# A minibinder against a maltose/galactoside acetyltransferase domain-containing protein

The starting design was a 69-residue minibinder that lay against its target, a maltose/galactoside acetyltransferase domain-containing protein, mainly by pairing strands with it. All structures and effects on binding were computed, and none was measured.

Target sequence: MSTGDYFANDPRTNLERMLAGDLYIADDPEIARRQRHAMRLTARYQAAYLEDPAAARPILTELLAFAGEDIDVRPPLYVDYGSNISIGARTFVNYNLTALDVARITIGEDCQIGPNVQLLTPTHPVEPGPRRDKLEAALPSRSATTSGSAAARSSVRA

Starting design: SNYEITVESRDGTVTVRVEDDGIVLLNLQRSLDRVQTVTAGEIEVRLVDRDTVTVSVAGEETTFPLEDR

Modelled complex:
């Protein structure tokens, strides 16, 4: 099935649909180009950070939607785009942050984020055909009918 | 959809995990010592004070007490 047939009446690009939280074709040249661009920036960031963490900061400013003053992000850093991620001032992020920013991700000011944190905005096809044609969408809040029930638990492990 | 939210605190670190039907949407670790906010899509985690974490999923808020400090 041609990917163009799904959106004959939608003038938006796949990137625009993705950012709006609507169905989109993930196998798209512009999306792939953006992902590769982010991968190049994170690789440059890690190399620069090795030499001087402060000198590496301009690379974060280029990668992220917003890089607050005096942030310190320990590489490696894994993103989809980076351009949908904001990190507030004076925040520290330890090793191996995975931030899959199909939807917006915001880390506030003065946070101390531990290692191996996952901030995921996964998508689910709404029809069986979309996976074959690589249609994806983040689950938008307006289409969600049920908020999760919370199970409160404070635990101590020996 | 029912979301499962797990909040644990241990040795000054809070772990928050949000799952939708077994799929992890957020798995966050952070220290307890300041008011902090993290969002990912429709999920917001806010450390309200040293004793309380609030998790919002699609606008529905749940508050968790933190006992291990």
């Amino acid at each position: 099935m041609s990917t163009g047939d799904y959106f004959a009446n939608d003038p938006r690009t796949n990137l625009e649909r993705m950012l709006a939280g609507d169905l989109y074709i993930a196998d798209d040249p512009e999306i792939a180009r953006r992902q590769r661009h982010a991968m190049r920036l994170t690789a440059r960031y890690q190399a620069a950070y090795l030499e001087d963490p402060a000198a590496a900061r301009p690379i974060l400013t280029e990668l992220l939607a917003f890089a607050g003053e005096d942030i310190d992000v320990r590489p490696p850093l894994y993103v989809d785009y980076g351009s949908n991620i904001s990190i507030g001032a004076r925040t520290f992020v330890n090793y191996n942050l995975t931030a899959l920013d199909v939807a917006r991700i915001t880390i506030g000011e003065d946070c101390q984020i531990g290692p191996n944190v996952q901030l995921l905005t996964p998508t689910h096809p709404v029809e069986p055909g979309p996976r074959r044609d690589k249609l994806e969408a983040a689950l938008p809040s307006r289409s969600a009918t049920t908020s999760g029930s919370a199970a409160a638990r404070s635990s101590v492990r020996a | 959809s029912n979301y499962e939210i797990t909040v644990e605190s241990r040795d000054g670190t809070v772990t928050v995990r949000v799952e939708d039907d077994g799929i992890v949407l957020l798995n966050l670790q952070r220290s307890l010592d300041r008011v902090q906010t993290v969002t990912a899509g429709e999920i917001e985690v806010r450390l309200v004070d040293r004793d309380t974490v609030t998790v919002s999923v699609a606008g529905e808020e749940t508050t968790f007490p933190l006992e291990d400090r």

Binder strand 3 made backbone hydrogen bonds to target Q112, G114, Q118 and L120, while strand 4 and the following loop did likewise with target R104, T106 and G108. Binder L26, L28 and V38 rested on a nonpolar surface formed by target I107, I113, V117 and L119. Each variant was built on the best design so far, called the current lead.

## A to F at position 58

The variant with A to F at position 58 was predicted to destabilize binding. Binder A58 sat in a loop without a steady target contact, and with phenylalanine there the complex could not be modelled reliably, leaving the cause unclear. The starting design remained the current lead.

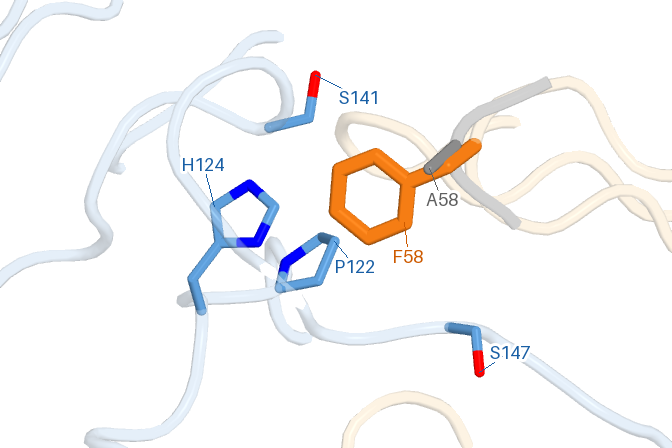
A to F at position 58, with the old side chain gray, the new one orange, and target P122, H124, S141 and S147 blue. Dashes in these pictures mark polar contacts in a single prediction; the description keeps to bonds found in a majority of the models.

## N to Q at position 2 and E to F at position 67

Predicted binding went down with N to Q at position 2 and E to F at position 67. Neither loop residue had engaged the target consistently, and the variant had no dependable placement to explain the loss. Both mutations were dropped.

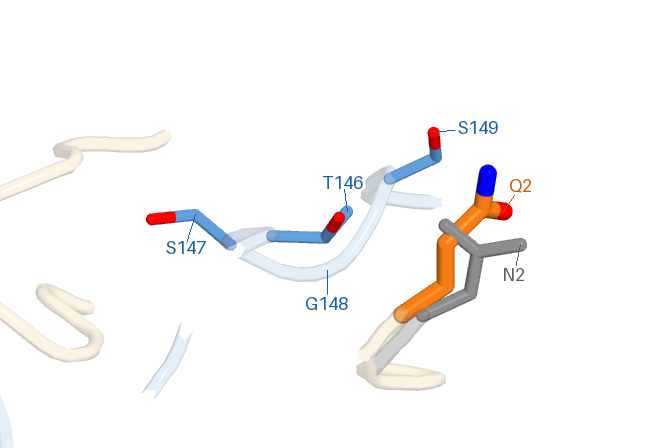
N to Q at position 2, overlaid on the earlier design's pose, with target T146, S147, G148 and S149.

## T to A at position 39

There was reason to expect that T to A at position 39 made binding far stronger. On strand 4, binder T39 had hydrogen-bonded to target T106 through both backbone and side chain. Alanine, lacking a hydroxyl, kept only the backbone pairing. Binder Q29 and S31 also lost their backbone bonds to target G114 and Q112.

These losses did not explain the gain. A smaller side chain may have let the strands settle more comfortably in this particular design. The variant became the current lead.

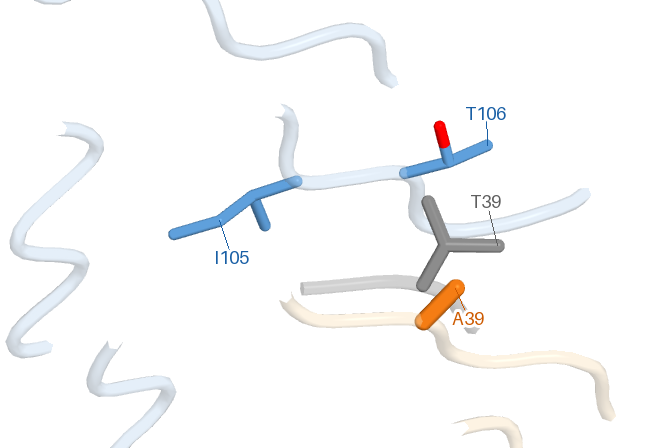
T to A at position 39, with target I105 and T106.

## T to L at position 6 and E to N at position 8

Together, T to L at position 6 and E to N at position 8 strongly disfavored modelled binding. In the current lead, E8 on strand 1 formed a salt bridge with target R157, whereas the uncharged N8 only grazed target A150 and A151. Position 6 traded faint contact with target R153 and S155 for faint contact with A152. The binder shifted, and its Q36 met target D110. Losing the charge pair was a plausible cause, though inseparable from the effect of the leucine. Neither mutation was kept.

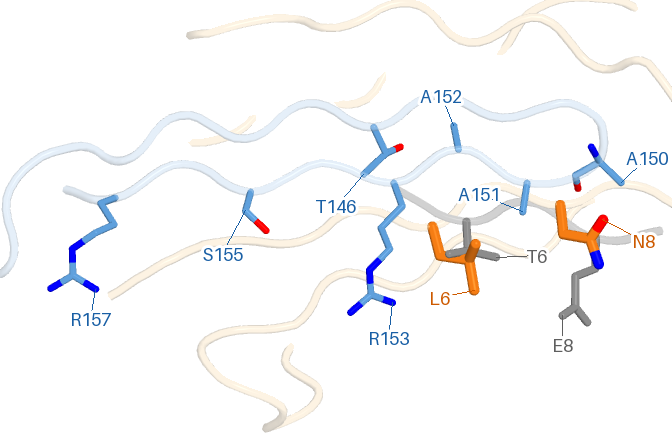
T to L at position 6 and E to N at position 8, with target residues including A150, A152 and R157.

## S to A at position 9 and R to L at position 30

The variant with S to A at position 9 and R to L at position 30 was predicted to stabilize binding greatly. On strand 1, binder S9 had brushed target V156 and R157, and alanine made no lasting contact. On strand 3, R30 had skimmed target G114, while leucine lightly touched target Q112 and I113. As the binder moved, its Q29 regained the backbone bond to target G114 and packed against it, and its Y3 reached target A144.

Replacing a long, charged side chain with a nonpolar one may have helped seat strand 3, but neither mutation was tested alone. Both joined A39 in the current lead.

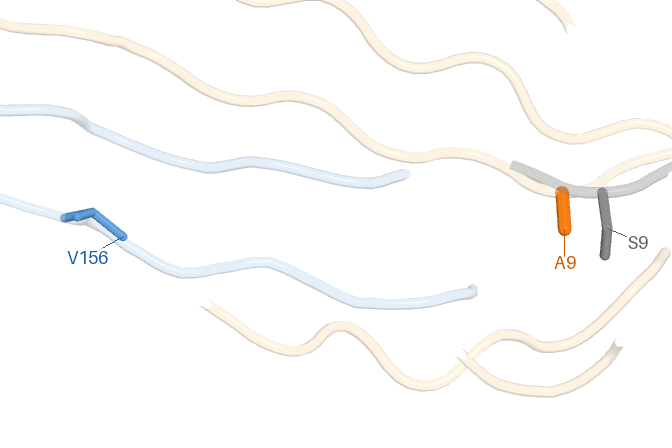
S to A at position 9, with target V156.

## Q to H at position 29 and A to P at position 40

Computed binding fell with Q to H at position 29 and A to P at position 40. In a shifted pose, binder H29 kept the backbone bond to target G114 but leaned on V117 instead. Binder A40 had rested on target L119, and proline also reached I105. Proline lacks a backbone NH and fits strands poorly, so it may have strained strand 4, although the histidine could also have been responsible. The pair was discarded.

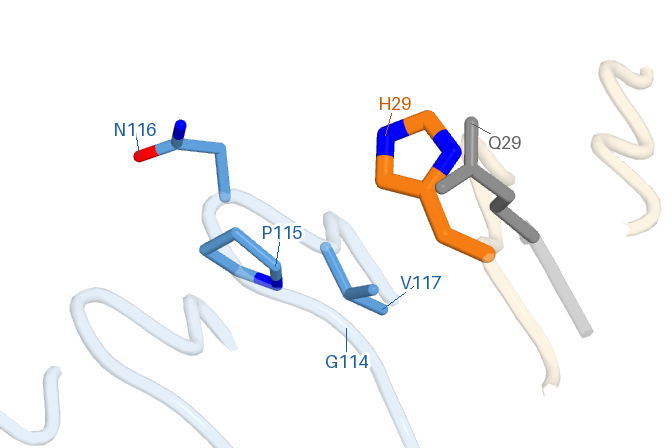
Q to H at position 29, with target G114, P115, N116 and V117.

## A to G at position 39

A to G at position 39 was expected to make binding neither stronger nor weaker. The backbone bond to target T106 survived a shift in pose, suggesting that the alanine's methyl group was dispensable. The current lead kept A39.

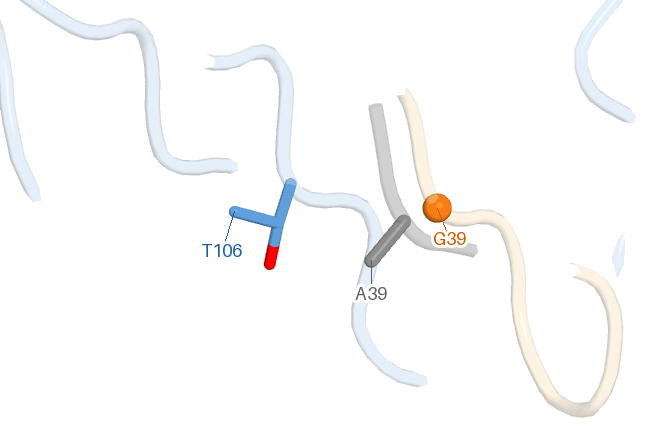
A to G at position 39, with target T106.

## S to A at position 31 and E to Q at position 42

S to A at position 31 with E to Q at position 42 had a neutral influence on predicted binding. Binder S31, which in the current lead again paired with and packed against target Q112, gave way to an alanine that did the same, so the hydroxyl seemed unnecessary. Loop position 42 had no regular partner either way. Neither mutation was retained.

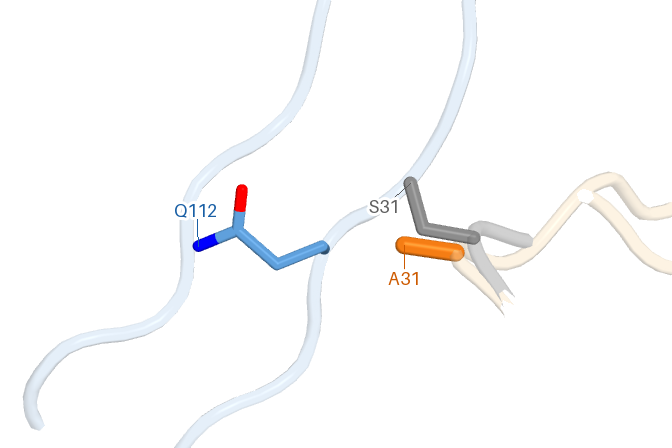
S to A at position 31, with target Q112.

## E to D at position 8 and F to Y at position 64

The variant with E to D at position 8 and F to Y at position 64 was computed to be neutral. Binder E8 no longer held its salt bridge in the current lead, so shortening it broke no contact. On strand 7, Y64 gained only a glancing touch on target R153 and S154, while binder Y3 left target A144. The current lead stood.

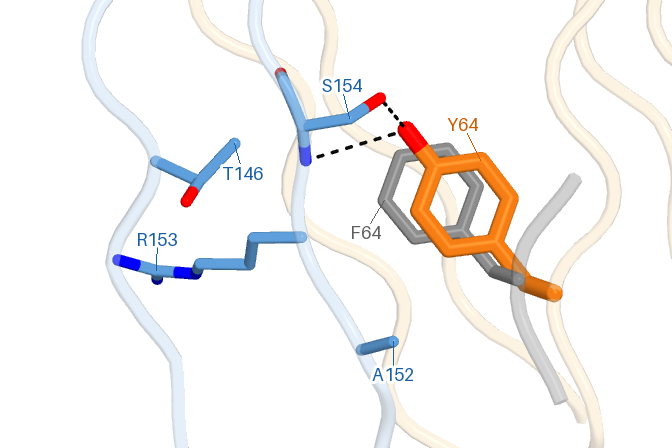
F to Y at position 64, with target T146, A152, R153 and S154.

## S to T at position 31

Predicted binding stayed put with S to T at position 31. The binder moved, but threonine preserved the backbone bond and packing with target Q112, as alanine had. Serine was retained.

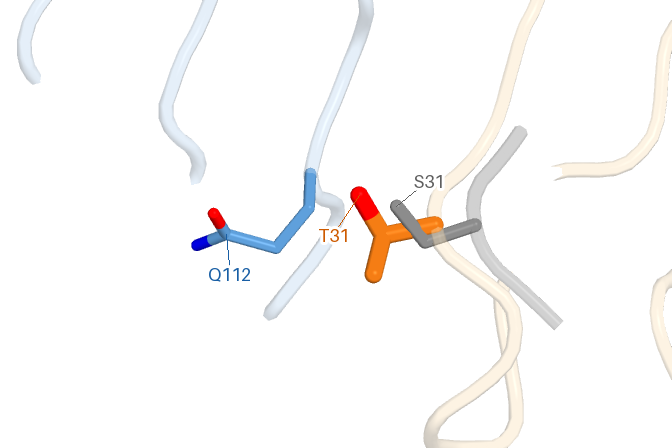
S to T at position 31, with target Q112.

## I to V at position 5 and T to D at position 6

There was reason to expect little change in binding from I to V at position 5 and T to D at position 6. On strand 1, the shorter V5 lost the isoleucine's contact with target T146, while position 6, previously free, came to rest on target R153. The effects may have cancelled, or both may have been small. Neither mutation was carried forward.

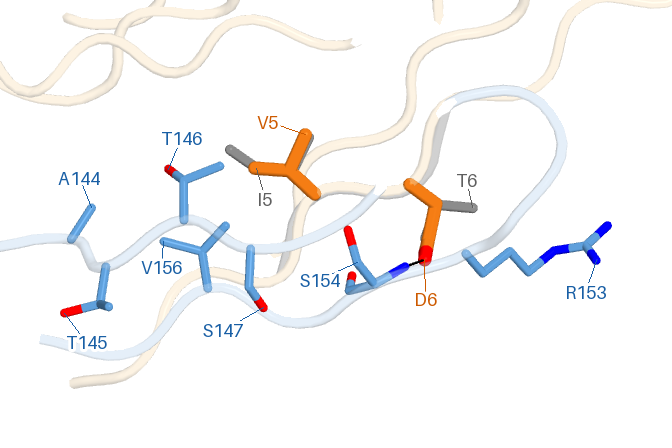
I to V at position 5 and T to D at position 6, with target residues including T146 and R153.

## T to G at position 62

T to G at position 62 neither favored nor disfavored modelled binding. This strand 7 position had no stable target contact before or after, although the pose changed and binder Y3 parted from target A144. Threonine stayed.

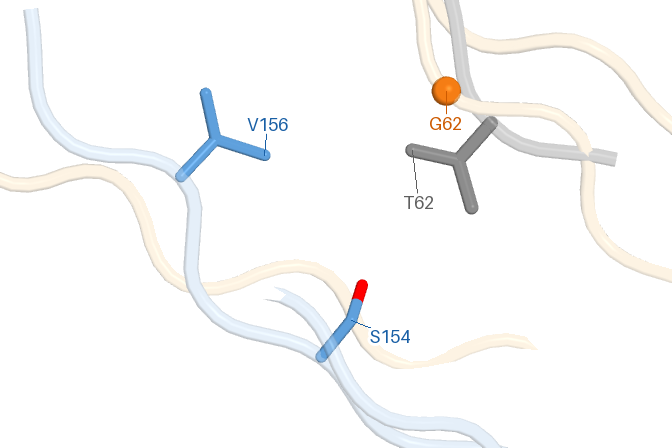
T to G at position 62, with target S154 and V156.

## R to M at position 69

For R to M at position 69, the predicted verdict was neutral. The binder's terminal arginine had no steady partner, and methionine merely brushed target A152. Binder Y3 again lost target A144, and the mutation was set aside.

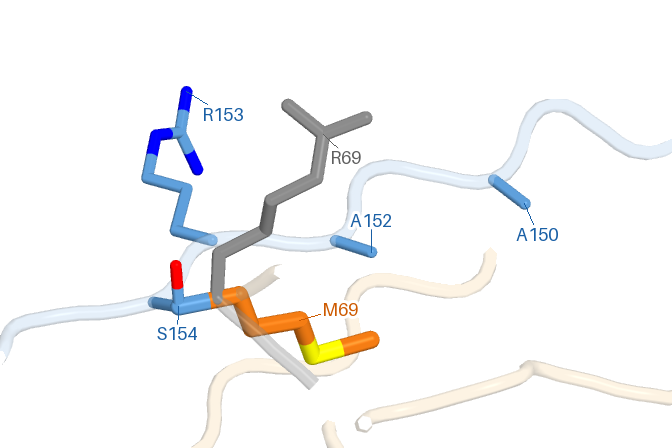
R to M at position 69, with target A150, A152, R153 and S154.

## R to F at position 34

Modelled binding went down with R to F at position 34. Binder R34, in a loop, had lain against target D110, placing a positive side chain by a negative one. Phenylalanine lost that contact, the pose shifted, and binder Y3 came off target A144. A wholly nonpolar ring may have suited this polar neighborhood poorly. The current lead kept arginine.

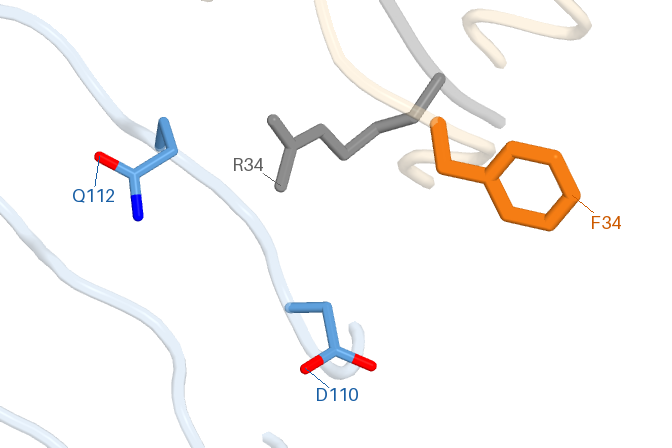
R to F at position 34, with target D110 and Q112.

## E to T at position 4 and A to T at position 39

E to T at position 4 with A to T at position 39 was expected to leave binding about the same. Binder position 4 held no contact in either form. The restored T39 paired with target T106 through its backbone, without its former side-chain bonds. The binder shifted, losing the packing of its Y3 on target A144 and its N27 on target Q118. The earlier advantage of alanine thus appeared to depend on the surrounding sequence or pose. Neither mutation was adopted.

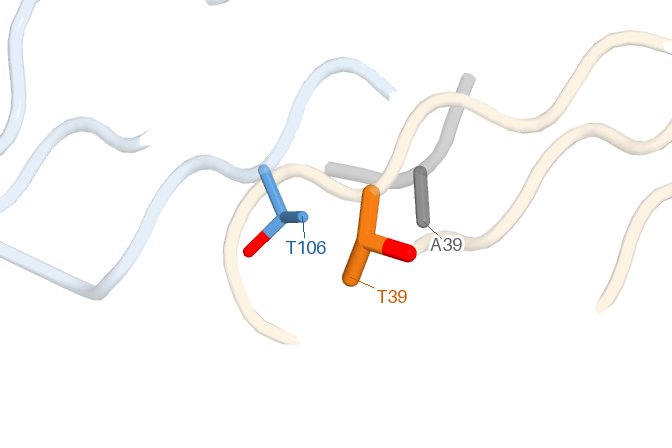
A to T at position 39, with target T106.

## N to Y at position 27

N to Y at position 27 had a neutral influence on computed binding. On strand 3, tyrosine kept the backbone bond to target Q118 but moved its packing from Q118 to N116. The pose shifted, and binder Y3 left target A144. Backbone pairing seemed to matter more here than the side chain, and asparagine remained.

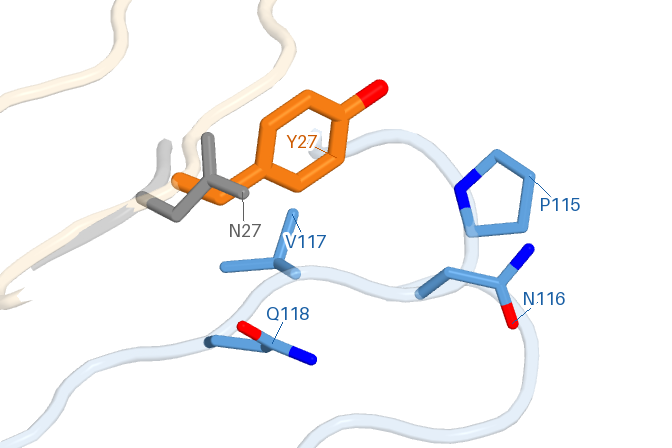
N to Y at position 27, with target P115, N116, V117 and Q118.

## R to Y at position 34

The variant with R to Y at position 34 was predicted to be neutral. Like phenylalanine, tyrosine gave up target D110, so that loss alone could not explain the earlier decline. Its hydroxyl may have suited the polar surroundings better, or a new contact between binder T62 and target T146 may have compensated. The current lead was unchanged.

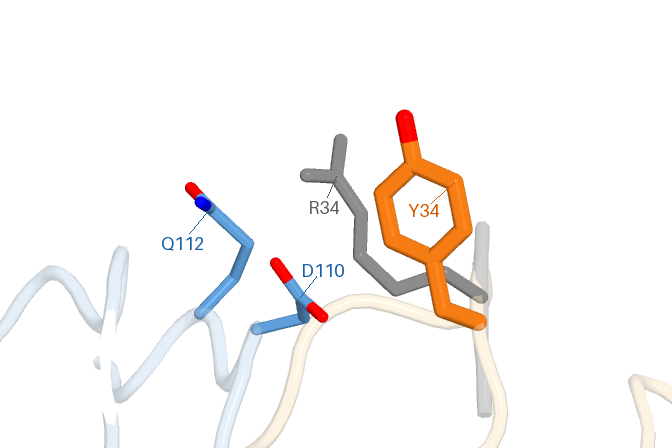
R to Y at position 34, with target D110 and Q112.

## S to H at position 1

Predicted binding held level with S to H at position 1. Binder S1 had grazed target R142 and S143, whereas the larger histidine lay against target P140 and S141. Binder Y3 lost target A144. With no net benefit, the mutation was left out.

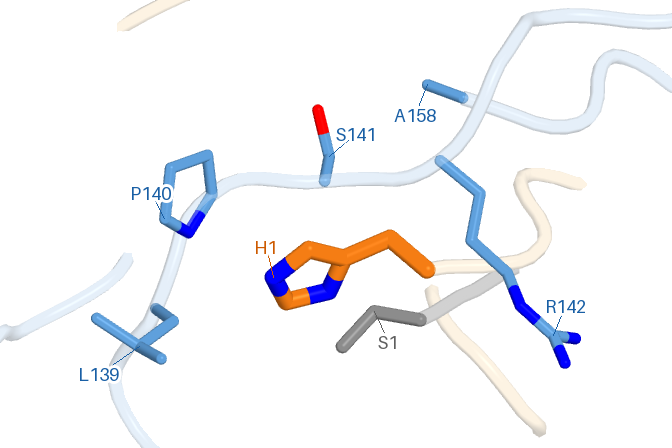
S to H at position 1, with target L139, P140, S141, R142 and A158.

## The final design and what the target wants

The best design overall carried S to A at position 9, R to L at position 30 and T to A at position 39. It was predicted to bind far better than the starting design, and its interface was modelled with confidence.

Final design: SNYEITVEARDGTVTVRVEDDGIVLLNLQLSLDRVQTVAAGEIEVRLVDRDTVTVSVAGEETTFPLEDR

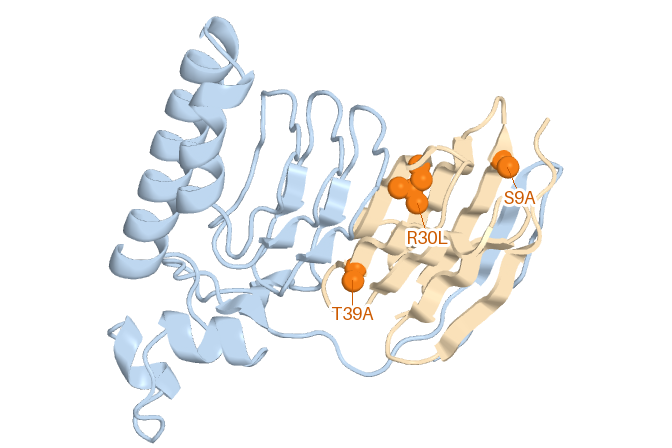
The whole final complex, with the target pale blue, the binder pale orange, and side chains that differ from the start as orange spheres.

The predictions favored a binder that paired its backbone with the target's. Binder L25, N27, Q29 and S31 bonded to target L120, Q118, G114 and Q112, while binder T37, A39 and G41 bonded to target G108, T106 and R104. Nonpolar binder L26, L28, V38 and A40 covered target I107, V117 and L119, although among these only A40 was ever varied. At the flank, binder Y3 lay on target R142 and A144, binder I5 met target T146, and binder D20 formed a salt bridge with target R142. The contact with A144 was often lost without predicted cost.

Position 39 did well with alanine and accepted glycine, with threonine tolerated in a later variant. Alanine at 9 and leucine at 30 were favored as a pair. Position 31 accepted serine, alanine or threonine, position 27 asparagine or tyrosine, and position 34 arginine or tyrosine.

The predictions argued against phenylalanine at 34 or 58, and against histidine at 29 with proline at 40, glutamine at 2 with phenylalanine at 67, and especially leucine at 6 with asparagine at 8. Extra contacts at the binder's ends brought no computed gain.